# Editing a nanobody against PTS sugar transporter subunit IIB

Target, PTS sugar transporter subunit IIB from Naasia: MARVLIVCVAGVSGTFLARRIRALDAELQPVVVPLDSVPEEAAHCDAVLVAPQLAERLDSVRILVGEAPVGLLPPTAFGADGASAAVAQARELLAAASYRGTPIPETKE

Starting nanobody, numbered sequentially along its chain: QVQLQESGGGLVQAGGSLRLSCAASGSVSSIDAMGWYRQAPGKQREFVAISAGWLDKVAGSVKGRFTISRDNAKNTVYLQMNSLEPEDTAVYYCNVKRPGAQYWGQGTQVTVSA

The predicted pose of the binder on its target:
């Protein structure tokens, strides 16, 4: 199973989207987190999807995440039919990440 | 390239304190975030703390005990670790991030005896 963070603003729930994603793809384990929880939760994640309300913070999320792939959800992803697009995007991010092994901590190159 | 030098690790009894330092040198302009991760033998590396301009955060397991601070003029991040427990025993790695890149220190051992 692949652990996928869904990063949302406070007061906006990704729980509905997460439930729909789990229903569409049992290999995905979505976890809804606010932005300030990203540093802790991203250490254990395989990919990150950012809610459209945080589009202006996308680079901040990438910095906090480190090496996991990060994508921005379209505004429609939180609508009634948007979960399949979120699943497709998660799968695309996971596929891209599989070409690179996760490096062990080491000095810079 | 960025070089990282950690210091401040060691052996301490439970309940004690340590302060870790990590100084970045080399191509240090535009470092966006500095932080700490740790790895105990046989476990995955886990997040400890990060300082990223608009956000300073510590892991839930160390909240109230560990404090991160940063001196941007010196490109140095500090981790104050109080009320240490044997479960905090690990190699602590400094981490710095900039757009498109991140860098890791060599690690410093922290050992907390009962």
């Amino acid at each position: 199973m692949a652990r996928v963070l869904i990063v949302c603003v406070a007061g906006v729930s990704g729980t509905f989207l997460a439930r729909r994603i789990r229903a569409l793809d049992a290999e995905l384990q979505p976890v809804v987190v606010p932005l300030d929880s990203v540093p802790e939760e991203a250490a254990h994640c395989d990919a990150v999807l950012v809610a459209p309300q945080l589009a202006e913070r996308l680079d901040s999320v990438r910095i906090l995440v480190g090496e996991a792939p990060v994508g921005l959800l379209p505004p429609t992803a939180f609508g009634a039919d948007g979960a399949s697009a979120a699943v497709a995007q998660a799968r695309e991010l996971l596929a891209a990440a599989s070409y690179r092994g996760t490096p062990i901590p080491e000095t810079k190159e | 390239q960025v070089q990282l030098q950690e210091s401040g690790g060691g052996l301490v009894q439970a309940g004690g304190s340590l302060r870790l330092s990590c100084a970045a040198s080399g191509s240090v302009s535009s470092i966006d975030a500095m932080g700490w991760y740790r790895q105990a033998p046989g476990k995955q590396r886990e997040f400890v703390a990060i300082s990223a301009g608009w956000l300073d955060k510590v892991a839930g397991s160390v909240k109230g005990r560990f404090t991160i601070s940063r001196d941007n003029a010196k490109n140095t991040v500090y981790l104050q670790m109080n009320s240490l427990e044997p479960e905090d025993t690990a190699v602590y790695y400094c981490n710095v991030k900039r757009p498109g890149a991140q860098y890791w220190g060599q690690g410093t051992q922290v050992t907390v005896s009962a």

All structures and binding changes here were computed from predicted interfaces, not measured.

## Step 1: V28I

When V28I was introduced into the starting design, predicted binding improved. Neither side chain at this CDR1 position made steady target contact, so the effect was probably indirect. Elsewhere, binder Lys57 and Pro99 gained packing against target Asp36 and Arg62, respectively, while binder Asp32 left target Ile63. This variant became the current lead.

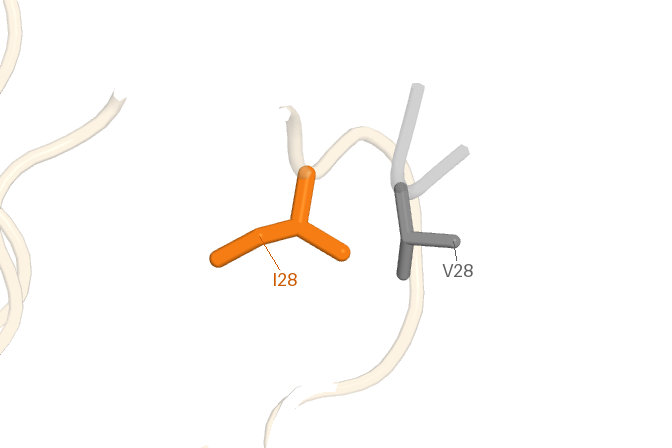
V28I, with no target residue near enough to draw; close-ups show old side chains in gray, new ones in orange and target residues in blue. Only one of the repeated predictions is pictured each time, with dashes for its possible hydrogen bonds; the text follows the consensus of the predictions, so the two can differ.

## Step 2: K97M/A101Y

The call for K97M/A101Y was that predicted binding fell sharply. In CDR3, Lys97 had rested against target Leu64 and Gly66, and Ala101 had made a backbone-to-backbone hydrogen bond with Gly66. The variant could not be placed reliably, leaving open whether the lost charge or the added bulk mattered more. Both edits were dropped.

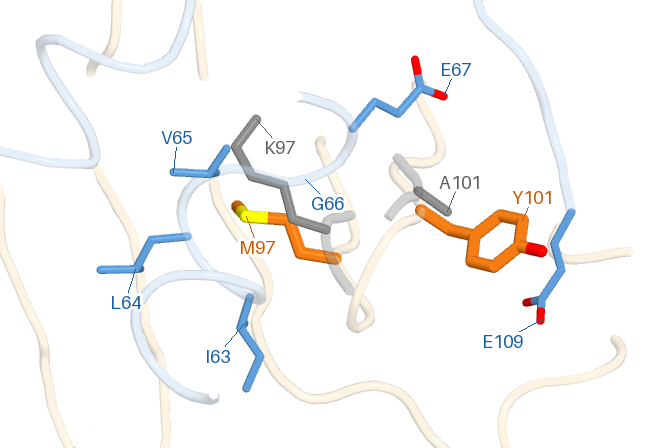
K97M/A101Y with target residues Ile63 through Glu67 and Glu109.

## Step 3: A33M/A52G

Applied to the current lead, A33M/A52G disfavored binding in the model. In CDR1, Met33 packed against target Ile63 and Leu64, where alanine had only grazed Ile63. In CDR2, Gly52 lost alanine's light touch on Leu64. The binder shifted, and CDR3 lost its Lys97 and Gly100 contacts with target Gly66 and its Pro99 contact with Arg62. These losses may have outweighed the new packing, and the pair was discarded.

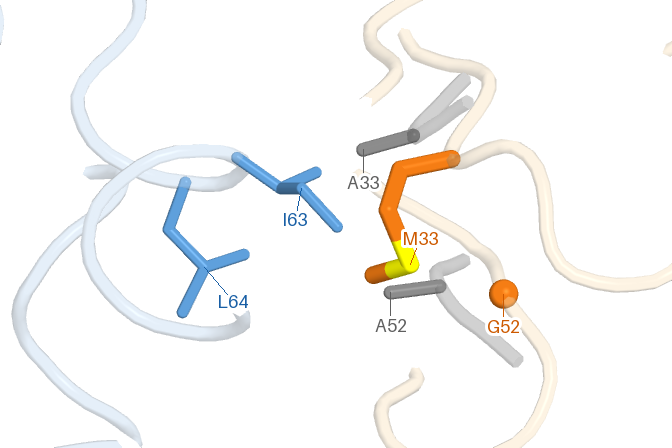
A33M/A52G with target Ile63 and Leu64.

## Step 4: G100Y

When G100Y entered the current lead, predicted binding held steady. The tyrosine kept glycine's CDR3 backbone hydrogen bond to target Gly66 and added packing and a hydrogen bond with target Arg62. Binder Lys57, however, came away from target Asp36, perhaps offsetting the gain. Gly100 stayed.

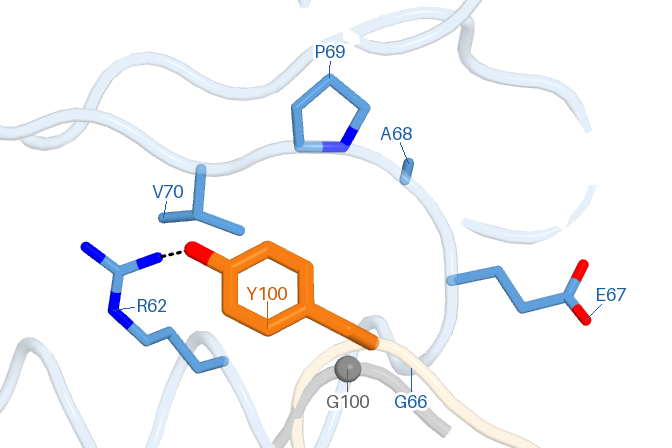
G100Y with target Arg62 and Gly66 through Val70.

## Step 5: G100L

For G100L, the prediction was weaker binding. Leucine preserved the backbone bond to target Gly66 but added no contact. Giving up glycine's flexibility may carry a cost that tyrosine repaid through target Arg62 and leucine did not. The edit was rejected.

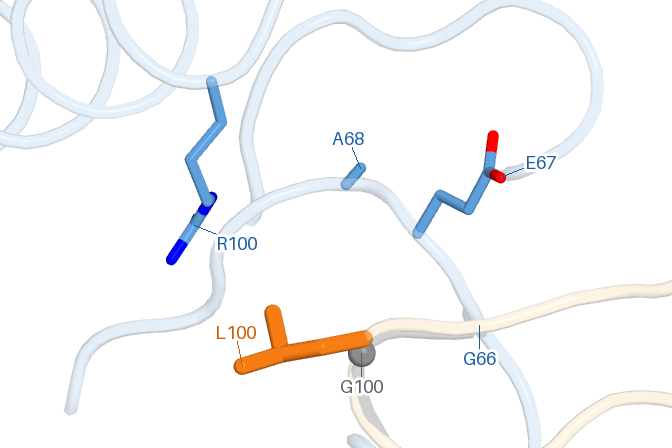
G100L with the target's Gly66, Glu67, Ala68 and Arg100.

## Step 6: L55G

Applied to the current lead, L55G strongly disfavored predicted binding. Leu55 in CDR2 had bridged two helical stretches of the target, touching Asp36 and Pro39 on one and Leu64 on the other. Glycine has no side chain to fill that space, and no dependable pose emerged. Leu55 stayed, apparently a central hydrophobic anchor.

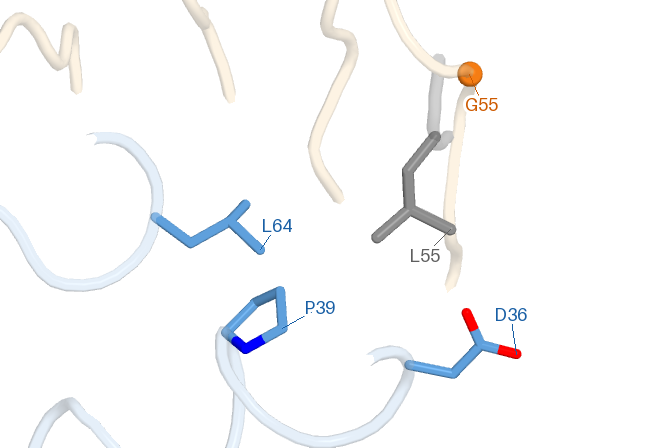
L55G with target Asp36, Pro39 and Leu64.

## Step 7: W54N/K97F

When W54N/K97F was introduced, predicted binding declined steeply. Trp54 in CDR2 had covered target Leu35, Ser60 and Leu64, a largely nonpolar patch that a small, polar asparagine would be expected to suit poorly. Phenylalanine also replaced the flexible, charged Lys97 beside target Leu64 and Gly66. With the pose uncertain, neither edit could be singled out, and neither was kept.

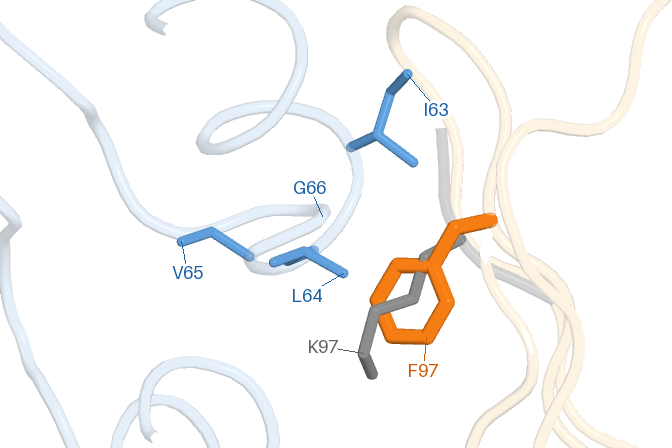
K97F, laid onto the earlier design's pose, with target Ile63 through Gly66.

## Step 8: W54F/A101V

The call for W54F/A101V was that predicted binding went up. Phe54 kept tryptophan's contacts with target Ser60 and Leu64 but exchanged Leu35 for Ile63, so the smaller ring may have fitted that helix better. Val101 retained alanine's backbone bond to target Gly66, while binder Lys57 lost target Asp36. The credit could not be divided, and both edits joined V28I in the current lead.

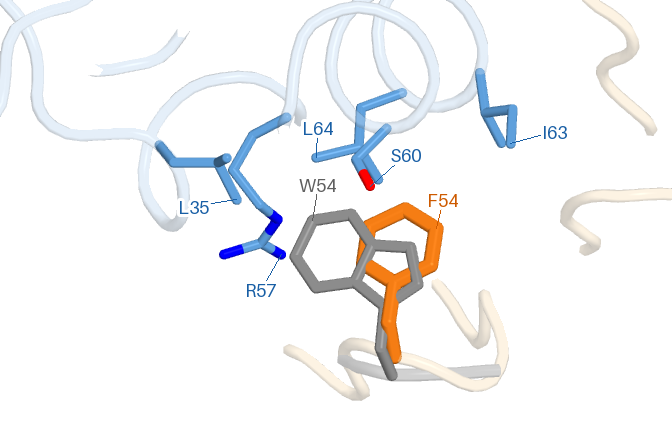
W54F with target Leu35, Arg57, Ser60, Ile63 and Leu64.

## Step 9: K97Q/G100N

Applied to the current lead, K97Q/G100N was predicted to disfavor binding. Gln97 only brushed target Ile63 and Gly66, replacing lysine's packing on Leu64 and Gly66, and Asn100 lost the backbone bond to Gly66. The pose moved, and binder Pro99 left target Ile63. New hydrogen bonds from the framework to target His44 and Glu40 apparently could not compensate for the looser CDR3. The pair was dropped.

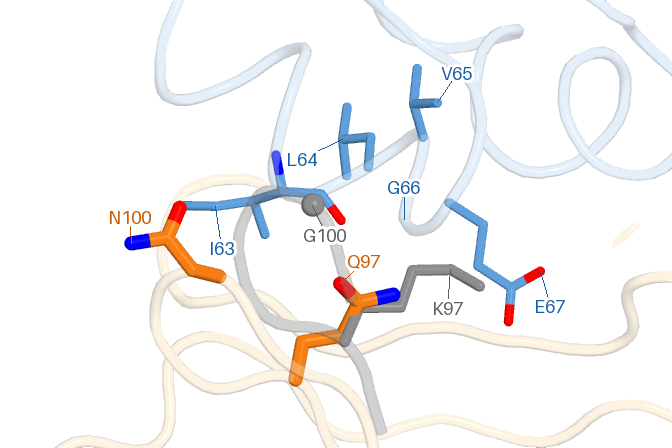
K97Q/G100N with target Ile63 through Glu67.

## Step 10: K97T

When K97T was introduced, computed binding declined. Threonine only skimmed target Ile63 through Gly66, where lysine had packed against Leu64 and Gly66. Lysine's reach probably mattered, and its positive charge may also have suited the end of a helix, where backbone carbonyls lie exposed. Lys97 stayed.

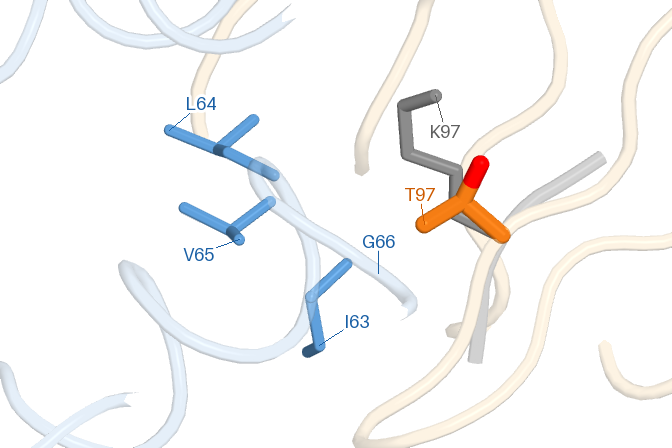
K97T with target Ile63, Leu64, Val65 and Gly66.

## Step 11: I28V/L55Y

For I28V/L55Y, the call was far weaker predicted binding. Binder position 28 remained clear of the target, while Tyr55 kept only Leu64 of leucine's target partners, losing Asp36 and Pro39. A long, flat ring may have fitted this space badly, although undoing the favorable edit of step 1 could also have contributed. Both edits were rejected.

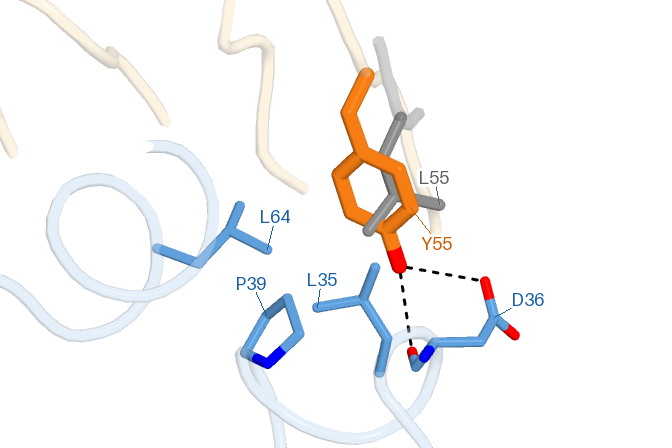
L55Y with target Leu35, Asp36, Pro39 and Leu64.

## Step 12: L55V/G100M

Applied to the current lead, L55V/G100M heavily disfavored modelled binding, and no trustworthy pose was found. The shorter valine may have failed to span target Asp36, Pro39 and Leu64. Methionine also replaced the glycine that had bonded to target Gly66, so the cause remained ambiguous. The current lead was unchanged.

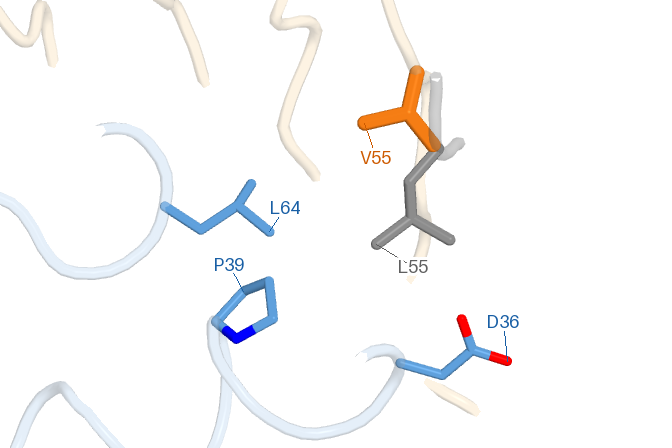
L55V with target Asp36, Pro39 and Leu64.

## Step 13: L55F/G100T

When L55F/G100T was introduced, predicted binding dropped sharply. Phe55 held target Pro39 and Leu64 but lost Asp36, which binder Lys57 picked up through packing and a hydrogen bond. Thr100 kept the backbone bond to target Gly66. These modest changes did not explain so large a fall, though the series suggested that position 55 needed leucine's shape as well as its hydrophobicity. Neither edit was kept.

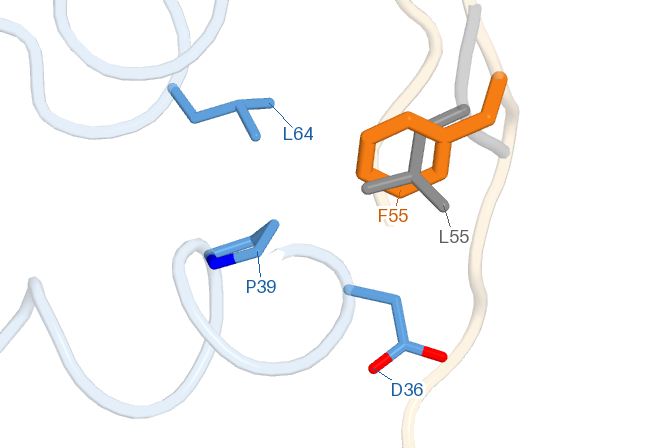
L55F with target Asp36, Pro39 and Leu64.

## Step 14: K97D

The call for K97D was a large fall in predicted binding, with no credible pose. Aspartate lacks the long chain that lysine had laid against target Leu64 and Gly66, and it would put a negative charge near target Glu67. That repulsion may explain why it fared worse than threonine. Lys97 was retained.

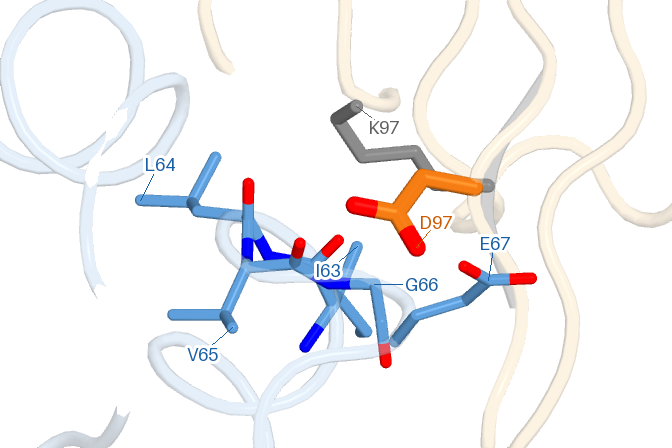
K97D, laid onto the earlier design's pose, with target Ile63 through Glu67.

## Step 15: D32R

Applied to the current lead, D32R was binding-neutral in the prediction. In CDR1, Arg32 touched target Ile63 as aspartate had and added a salt bridge with target Asp59, while binder Pro99 lost Ile63. Surface salt bridges often yield little because both charges must shed water, and the lost packing may have cancelled any benefit. Asp32 stayed.

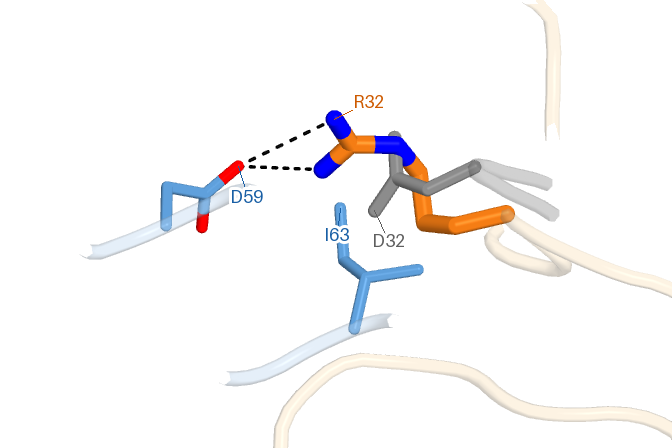
D32R with target Asp59 and Ile63.

## Step 16: I31K/G53P

When I31K/G53P was introduced, predicted binding improved. Neither original residue had steady target contact; afterwards, Lys31 in CDR1 just grazed target Ile63, and Pro53 in CDR2 still made none. The contacts thus explained little. Proline may have stiffened the loop carrying Phe54 and Leu55, but neither edit was tested alone. Both were carried into the current lead.

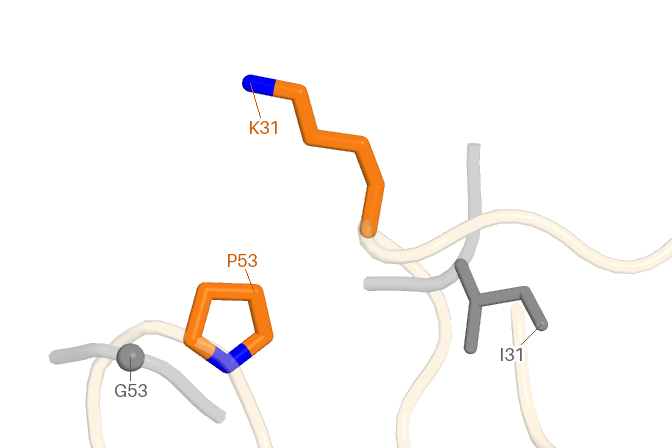
I31K/G53P, with no target residue near enough to draw.

## Step 17: I50F/G100S

For I50F/G100S, the prediction was much weaker binding. Ile50 in CDR2 had sat against target Pro39, and Gly100 had bonded to the backbone of target Gly66. A phenyl ring might have crowded Pro39, or serine might have altered the CDR3 backbone, but the pose was too uncertain to tell. The pair was discarded.

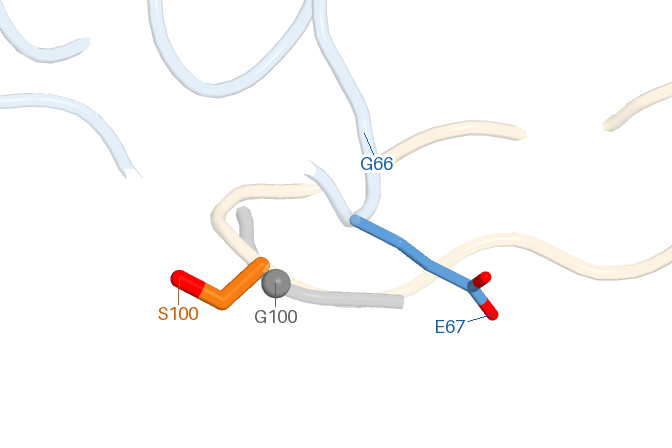
G100S with target Gly66 and Glu67.

## Step 18: F54L

Applied to the current lead, F54L disfavored predicted binding. Leucine lost the ring's packing against target Ser60, Ile63 and Leu64 and made only glancing contact with target Arg57. Binder Tyr37 and Lys57 gained hydrogen bonds to the backbone of target Pro39 and Asp36, respectively, without making up the loss. The patch seemed to need a broad aromatic face, and Phe54 stayed.

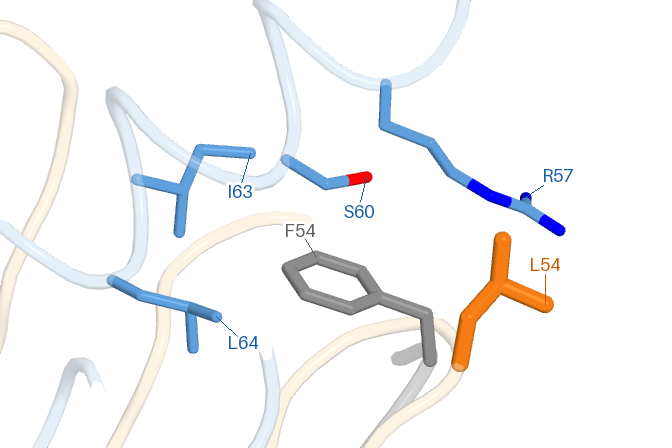
F54L with target Arg57, Ser60, Ile63 and Leu64.

## Step 19: I50V/V101Y

When I50V/V101Y was introduced, predicted binding stayed about level. Val50 still packed against target Pro39. Tyr101 lost valine's backbone bond to target Gly66 and only brushed Gly66 and Glu67, while binder Lys97 left target Leu64. The contacts did not explain why these losses were tolerated. The edits were not adopted.

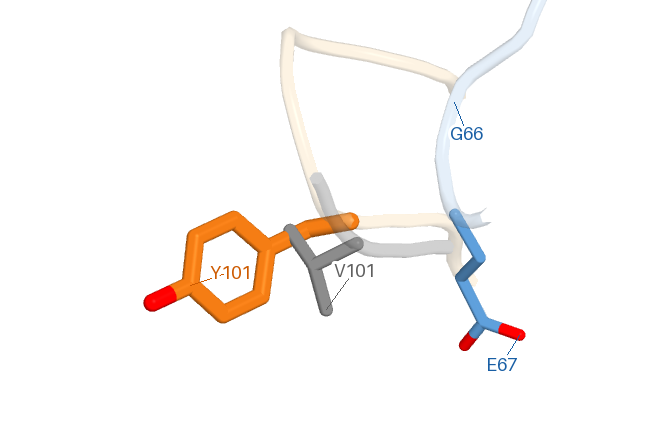
V101Y with target Gly66 and Glu67.

## The resulting design

The best design carried V28I/I31K/G53P/W54F/A101V. It had a confidently modelled interface and was predicted to bind far better than the starting nanobody.

Its sequence: QVQLQESGGGLVQAGGSLRLSCAASGSISSKDAMGWYRQAPGKQREFVAISAPFLDKVAGSVKGRFTISRDNAKNTVYLQMNSLEPEDTAVYYCNVKRPGVQYWGQGTQVTVSA

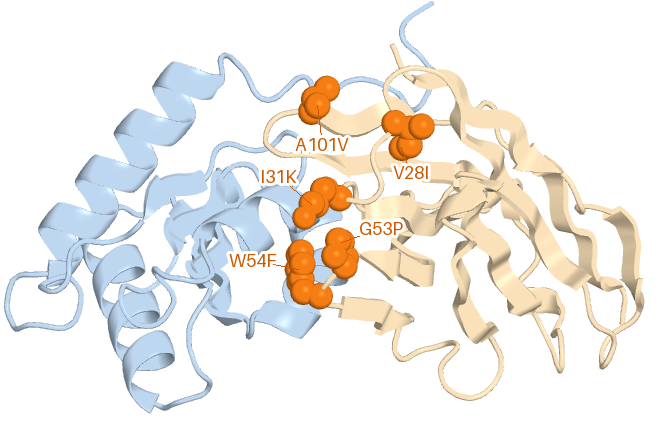
The whole final complex, with the target pale blue, the binder pale orange and side chains that differ from the start as orange spheres.

## What this target wants from a binder

The predictions favored a hydrophobic CDR2 centered on target Leu64: leucine at binder position 55 reaching across to target Asp36 and Pro39, an aromatic ring at 54 covering Ser60, Ile63 and Leu64, and isoleucine, or perhaps valine, at 50 against Pro39. Around this core, binder Lys57 formed a salt bridge with target Asp36, framework Phe47 met target Pro39 and Glu40, and framework Gln44 and Arg45 met target His44.

In CDR3, they favored a long, positive lysine at 97 along target Leu64 through Gly66, with the backbones of positions 100 and 101 hydrogen-bonded to Gly66. Glycine sufficed at 100, and tyrosine was tolerated. Binder Pro99 rested on target Arg62 and Ile63, and binder Gln102 on target Glu67.

The predictions argued against replacing Leu55 or Lys97, especially with glycine at 55 or aspartate at 97, and against losing the ring at 54. Extra contacts alone were no guarantee of a predicted gain, whereas edits with little or no target contact, Ile28 and the Lys31/Pro53 pair, were favored, possibly because they shaped the binding loops.